Student: The target is a YCII-related domain-containing protein from Gammaproteobacteria: MKQYAVVAYDYTDAEAIDRRIAHREAHLEGLRQLARQGHFLSGGAILNEEGKMIGSNAHFLFADRQALDAWLATEPYMTGRVWEDVNIREVRLFDPHG

The starting binder is an antibody Fv: VH: QVQLVQSGAEVKKPGASVKVSCKASGYTFTEAFIHWVRQAPGQGLEWMGRILPLNGNTKYAPRLQDRVTMTRDTSTSTVYMELSSLRSEDTAVYYCARQKVPELSIDYWGQGTTVTVSS VL: DVVMTQSPLSLPVTLGQPASISCKSSQSLLLSKGNSVLNWFQQRPGQSPRRLIYEASNRASGVPDRFSGSGSGTDFTLKISRVEAEDVGVYYCMQQKSYPATFGQGTRLEIK

Computed backbone of the complex, before any changes:
Amino acid sequence: MKQYAVVAYDYTDAEAIDRRIAHREAHLEGLRQLARQGHFLSGGAILNEEGKMIGSNAHFLFADRQALDAWLATEPYMTGRVWEDVNIREVRLFDPHG
Amino acid sequence: QVQLVQSGAEVKKPGASVKVSCKASGYTFTEAFIHWVRQAPGQGLEWMGRILPLNGNTKYAPRLQDRVTMTRDTSTSTVYMELSSLRSEDTAVYYCARQKVPELSIDYWGQGTTVTVSS
Amino acid sequence: DVVMTQSPLSLPVTLGQPASISCKSSQSLLLSKGNSVLNWFQQRPGQSPRRLIYEASNRASGVPDRFSGSGSGTDFTLKISRVEAEDVGVYYCMQQKSYPATFGQGTRLEIK
């Protein structure tokens, strides 16, 4: 199993925030399911200076990049055109609590 | 068979308000924006604003934001546009138009509602 | 506000000949993936507008292939390869990158 960081920024058109809001519940439910399966480790929204959501950052556990990409293809923020610029890196996360 | 069916023509005096309805069918009402666009006689198109029926969130053109209100009724799949403090320059055809939430474009337009403001 | 400028405003064309309409925006309509939030609509006499082209270059379903869109950022073009009688009407470009969404002034296409 490999750890991945996903850093995504939203579309910047005037309707982007409404698309994020519209797909939010499906996105969160998908992440809860991944968490129950041990695939979602942590994450949250990226905020601008006004506290508005402009992206997401998250950490995942998958067998390989192909498995992550297969999940991403069904992700509501991908299919709903919420995430525009998605950056994925394999990482090694530090656990400060053991 | 997407349909956007708008309410009938209106004649109003200056200072009154008008409320135009737009009934949607042939798709899931909450999965698309509804925009309002108007066209004065012999003129081009002016965007007035839009509503997302899923949650009622609105964005209005700044020139109209003090006079325009958009609402929806999800039980009847209907959007309303109300324009208050009418002036003669508000005489126009008012269109509702759909845009599916994942898309970046209006894809379907209602038939238009003529609003005439005259003293 | 993003100003959309169309040219020409009046376009007389001979049947069967090509037509070209320019649309320029005062600000870039470009997204990070390289597409532009620029759409084209046709309004035939007495009718509501209908979508022709979305995101600068994608032909909408049911639109004849003689219509094409091109351009990126600030400069856009709608082309009709061979004008037909049914193409008479007014053509509008529209940007939805920034609110308020704005339209060009319209280009009236007529058969001479």

Where do they meet?

Tutor: Every structure and outcome here is computed, not measured. Numbering is sequential along each chain; binder residues carry VH or VL, and the rest are the target's. The site spans a loop from Y11 to E15, a helix bearing D18, R19, A22 and H23, and a stretch from T79 to R81 leading to strand residues E84 and D85. In the starting model, VH R50 forms a salt bridge with D18, VL E55 forms one with R81, and several side chains hydrogen-bond to E15.

Student: Take VH H35→Y/VL L31→K. The histidine grazes E15, and the leucine, in CDR-L1, rests against Y11. Is this mutant a tighter or a looser binder?

Tutor: Looser, by prediction, so the starting design remains the parent, our best so far. No reliable pose emerges, and either swap could be responsible.

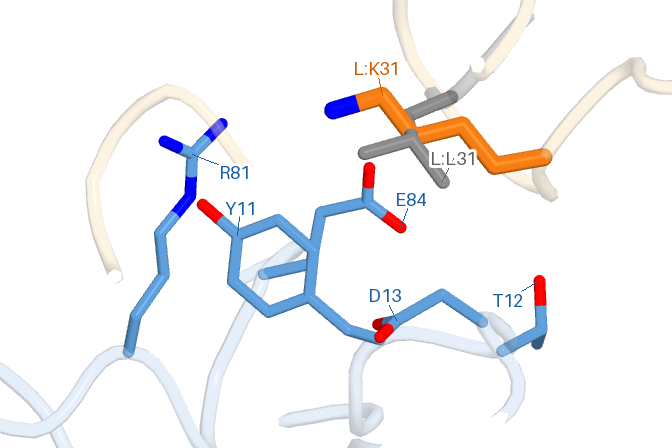
VL L31→K near Y11, T12, D13, R81 and E84, with the old side chain gray, the new one orange and target residues blue. In every panel, a dashed line is a polar contact in that particular model; the text goes by what most predictions agree on, which may be fewer bonds.

Student: VL Y99 in CDR-L3 lies against A14 and E15 and hydrogen-bonds to E15. What is the impact of VL Y99→F?

Tutor: Predicted binding strength is about the same, and the parent stays. Lacking the hydroxyl, phenylalanine only brushes A14, and VH Q99 and VL Q96 also lose their bonds to E15. New contacts may compensate: VH R50 pairs with E15, VH K59 bonds to the A14 backbone, and VH V101 meets H23.

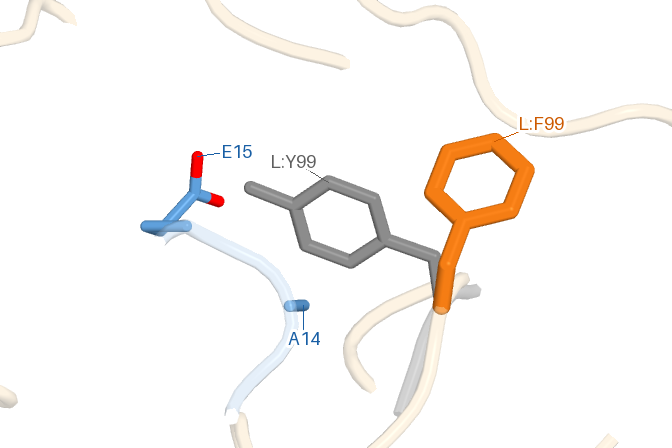
VL Y99→F beside A14 and E15.

Student: What is the expected outcome of VL L31→F alone, replacing the leucine against Y11?

Tutor: Probably diminished binding, so the swap is dropped. An aromatic ring might seem a natural partner for tyrosine, but it may be too bulky here. The pose is too uncertain to confirm that.

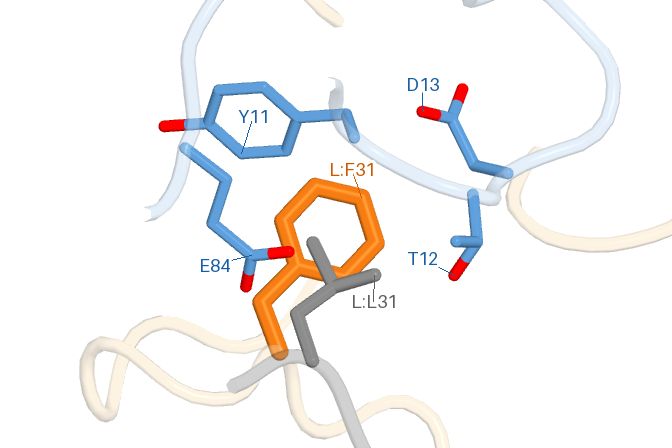
VL L31→F with Y11, T12, D13 and E84.

Student: VH N55 skims I21, while VH E103 lightly touches E15, R19 and R81. Might VH N55→Y/VH E103→L bind more poorly?

Tutor: Yes, poorer binding is expected, and the parent stands. Removing a negative charge near two arginines could be costly, but there is no dependable pose, and the swaps are not separated.

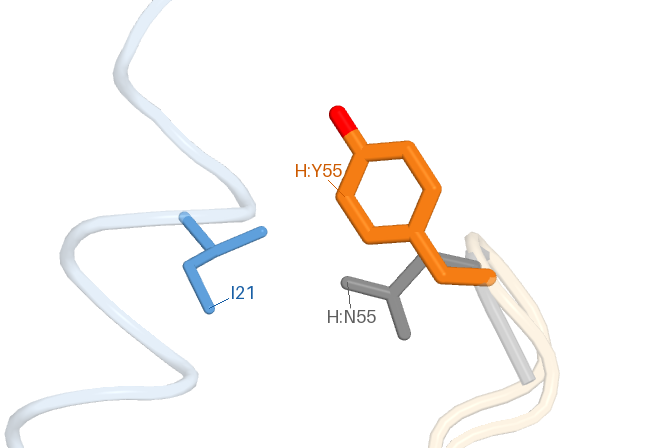
VH N55→Y next to I21.

Student: VH Q99 in CDR-H3 hydrogen-bonds to E15. Does VH Q99→K gain or lose affinity?

Tutor: It gains predicted affinity and becomes the parent. Lysine lies against E15 and forms a salt bridge, which plausibly outweighs the hydrogen bonds to E15 lost by VL Q96 and VL Y99. Nearby, VH F33 reaches R19, VH V101 takes over the G80 contact from VH P102, and VH P102 gains a backbone hydrogen bond with R81.

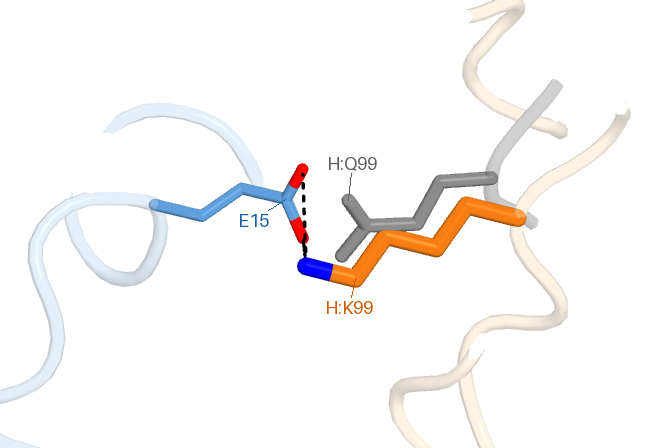
VH Q99→K beside E15.

Student: VH N55 still skims I21, and VL L31 now touches Y11 and D13. Is VH N55→D/VL L31→P tighter or looser than this parent?

Tutor: Far looser in the prediction, so neither swap is kept. The binder cannot be placed with confidence. Proline might distort CDR-L1 by restricting its backbone, though the aspartate could contribute too.

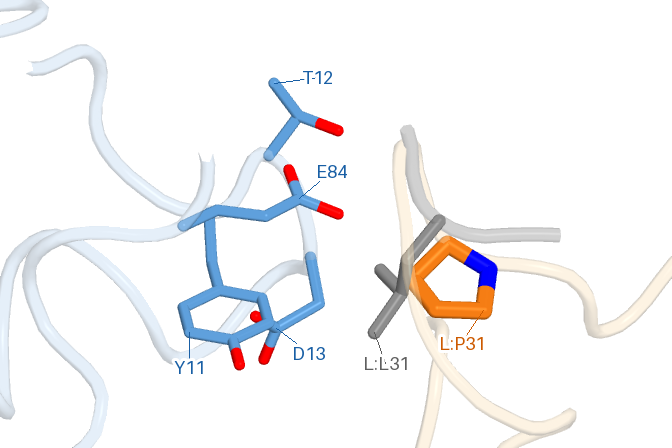
VL L31→P near Y11, T12, D13 and E84.

Student: VL A101 makes no consistent target contact. How does VL A101→L affect binding strength?

Tutor: Computed strength is essentially unaffected, so alanine stays. Leucine just grazes A14. VL Q96 gains a backbone-to-backbone bond with A14, and VL K97 trades contact with D13 for a hydrogen bond to T12. The position seems peripheral.

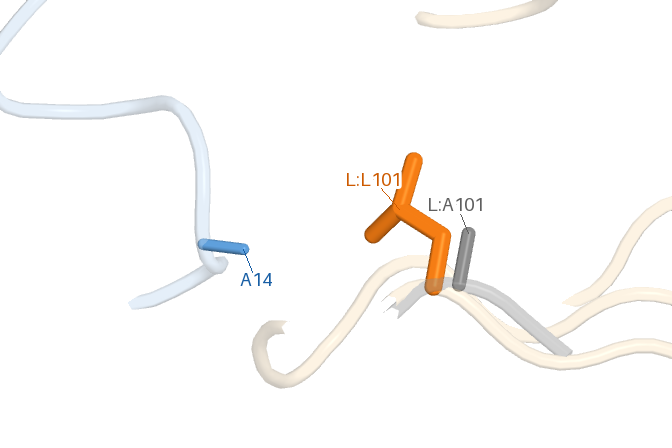
VL A101→L beside A14.

Student: VL K33 lies against E84 and makes a backbone hydrogen bond to it. What should we expect from VL K33→N?

Tutor: Probably greatly diminished binding, so lysine is retained. No trustworthy pose shows why, but a long, positive side chain presumably suits the acidic E84 and D85 better than a short, neutral one.

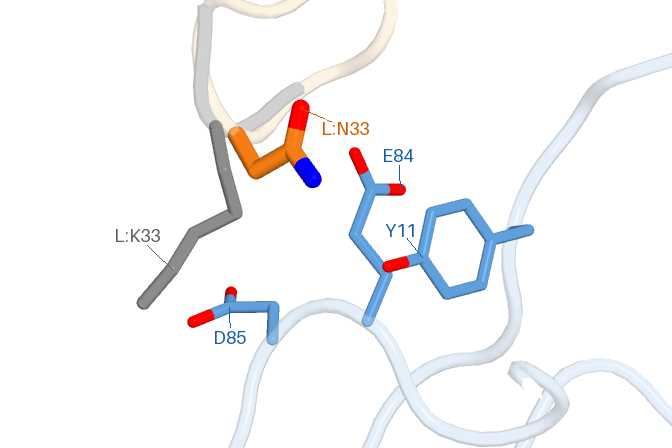
VL K33→N with Y11, E84 and D85.

Student: VH P102 has that backbone bond with R81. Might VH P102→K be expected to bind more poorly?

Tutor: No; it is predicted to bind far better, and it becomes the parent. Lysine settles against G80, VH H35 hydrogen-bonds to E15, and VL Y99 regains its packing and bond there. VH F33 and VH L104 leave R19, and VH V101 leaves G80. Removing proline may let CDR-H3 sit more comfortably, so the benefit could extend beyond lysine's own contact.

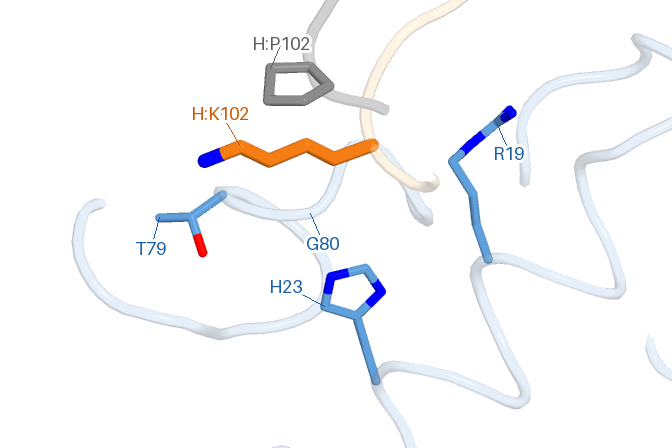
VH P102→K near R19, H23, T79 and G80, with the old binder laid onto the new pose.

Student: VH K100 has no lasting target contact, and VH V101 rests on R19. Does VH K100→L/VH V101→I gain or lose affinity?

Tutor: It gains modelled affinity, and both swaps carry forward. Isoleucine touches A22 as well as R19, VH L104 picks up D13, and VH L100 still makes no steady contact. The extra methyl group of isoleucine may fill space against the helix, but neither swap can be credited alone.

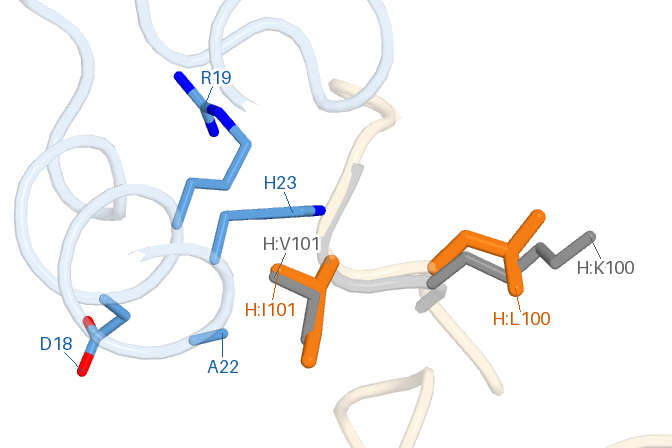
VH K100→L/VH V101→I with D18, R19, A22 and H23.

Student: In this parent, VL L31 nestles against Y11, T12 and D13. Is VL L31→H tighter or looser?

Tutor: Far looser, as computed, so leucine stays. Histidine keeps those neighbors, adds E84 and hydrogen-bonds to T12, including its backbone, while VH L104 loses D13. These contacts hardly explain so large a drop. Burying a polar ring may cost more than its bonds repay, and the phenylalanine result suggests that leucine's shape matters too.

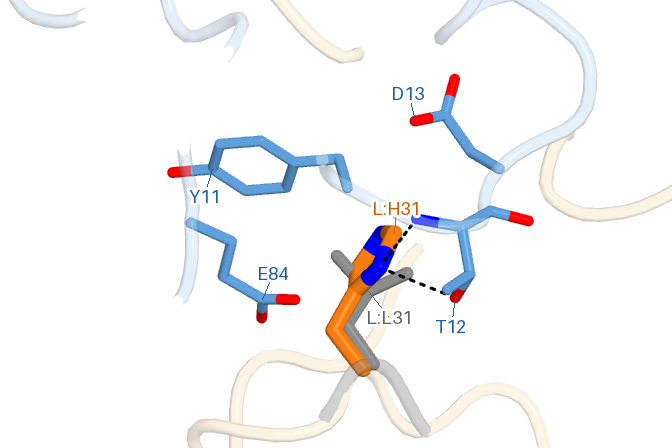
VL L31→H among Y11, T12, D13 and E84.

Student: VH R50 in CDR-H2 forms the salt bridge with D18. What is the impact of VH R50→Y?

Tutor: Predicted binding strength decreases, and the parent holds. Tyrosine hydrogen-bonds to D18 and leans on E15. VL K97 gains contact with T12, but VL Y99 loses its hold on A14 and E15. A neutral hydrogen bond is probably a poor substitute for the charge pair.

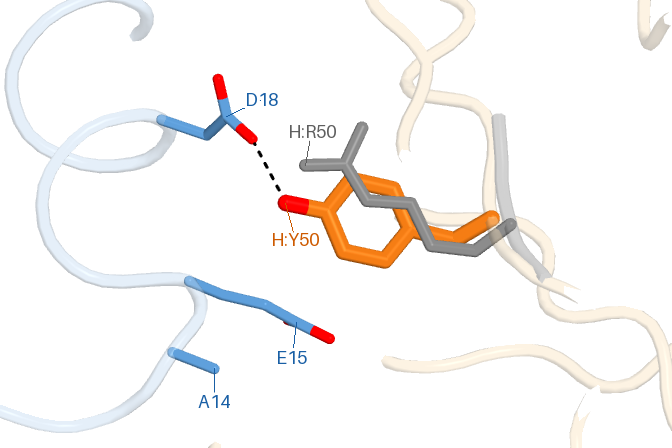
VH R50→Y near A14, E15 and D18.

Student: VH K102 touches G80, and VL K33 now adds packing and a salt bridge with D85 to its E84 contacts. What is the expected outcome of VH K102→P/VL K33→N?

Tutor: Probably much weaker binding, so both lysines remain. There is no reliable pose, but the result fits the earlier single swaps, which strongly favor lysine at each position.

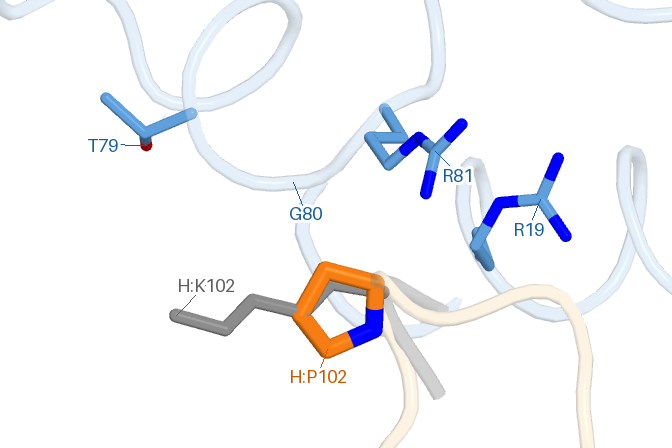
VH K102→P with R19, T79, G80 and R81.

Student: VL S36 makes no steady contact with the target. Might VL S36→N bind more poorly?

Tutor: Yes, poorer binding is expected, and serine is kept. Asparagine makes no steady contact either, but VL L31 loses D13. That hints at an indirect effect on the shape of CDR-L1.

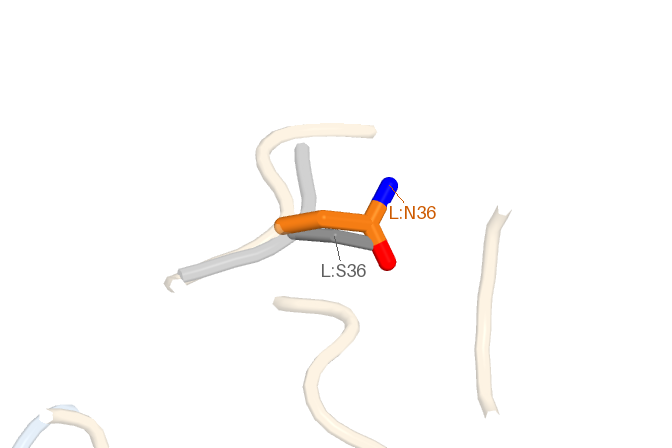
VL S36→N, with no target residue close enough to draw.

Student: VH L54 sits against A22. Does VH L54→W gain or lose affinity?

Tutor: Neither; predicted affinity is roughly conserved, and the parent is unchanged. Tryptophan covers I21 as well as A22. There seems to be room for bulk here, but little reward for it.

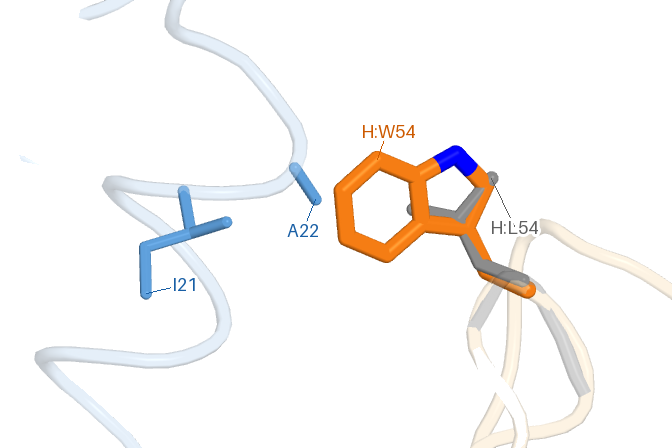
VH L54→W beside I21 and A22.

Student: And VL K33→N alone on this parent, where lysine engages both E84 and D85: tighter or looser?

Tutor: Far looser by prediction, so the swap is discarded. Asparagine preserves the backbone bond and packing with E84 but loses both the packing and the salt bridge with D85. That points to lysine's reach and charge as the valuable features.

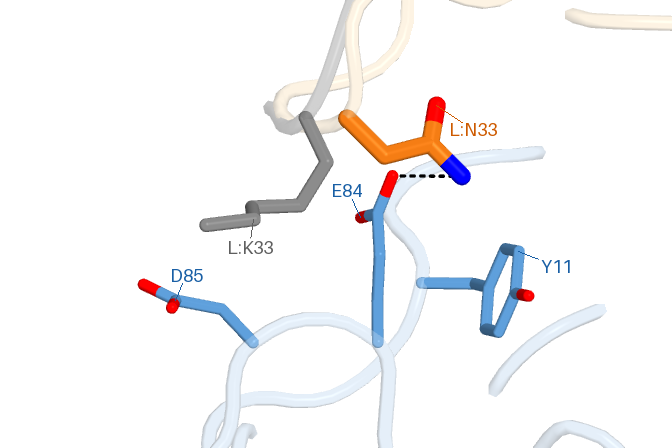
VL K33→N near Y11, E84 and D85.

Student: Which design comes out best overall?

Tutor: The one carrying VH Q99→K/VH K100→L/VH V101→I/VH P102→K, all in CDR-H3. It is predicted to bind far better than the start, with moderate confidence in its modelled interface.

Its sequence is: VH: QVQLVQSGAEVKKPGASVKVSCKASGYTFTEAFIHWVRQAPGQGLEWMGRILPLNGNTKYAPRLQDRVTMTRDTSTSTVYMELSSLRSEDTAVYYCARKLIKELSIDYWGQGTTVTVSS VL: DVVMTQSPLSLPVTLGQPASISCKSSQSLLLSKGNSVLNWFQQRPGQSPRRLIYEASNRASGVPDRFSGSGSGTDFTLKISRVEAEDVGVYYCMQQKSYPATFGQGTRLEIK

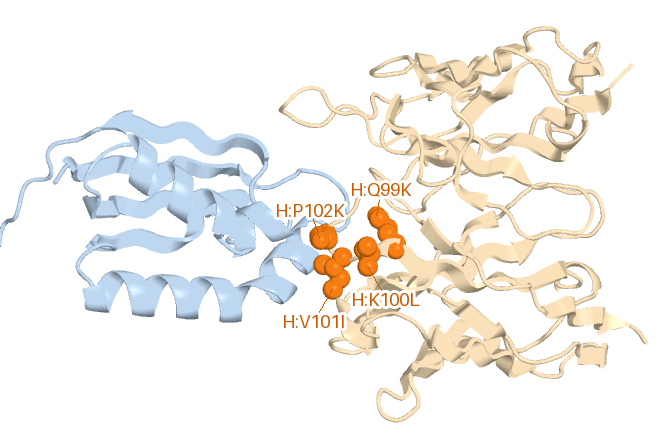
The whole final complex, with the target pale blue, the binder pale orange and the side chains that differ from the start as orange spheres.

Student: So what does this target want from a binder?

Tutor: The predictions favor long, positive side chains facing its acidic residues: VH K99 at E15, VH R50 at D18, and VL K33 at E84 and D85. VH H35 and VL Y99 add hydrogen bonds to E15, although the tyrosine hydroxyl appears dispensable in the starting design. The basic R81 takes acidic partners, VH E103 and VL E55.

They also favor lysine over proline at VH 102, beside G80, and aliphatic packing from VL L31 on Y11 to D13. VH I101 against R19 and A22 looks useful, though it is only assessed together with VH L100.

Extra bulk at VH 54 or VL 101 brings no clear predicted gain. The swaps to avoid are rings at VL 31, asparagine at VL 33 or VL 36, and tyrosine at VH 50, even where they offer new hydrogen bonds.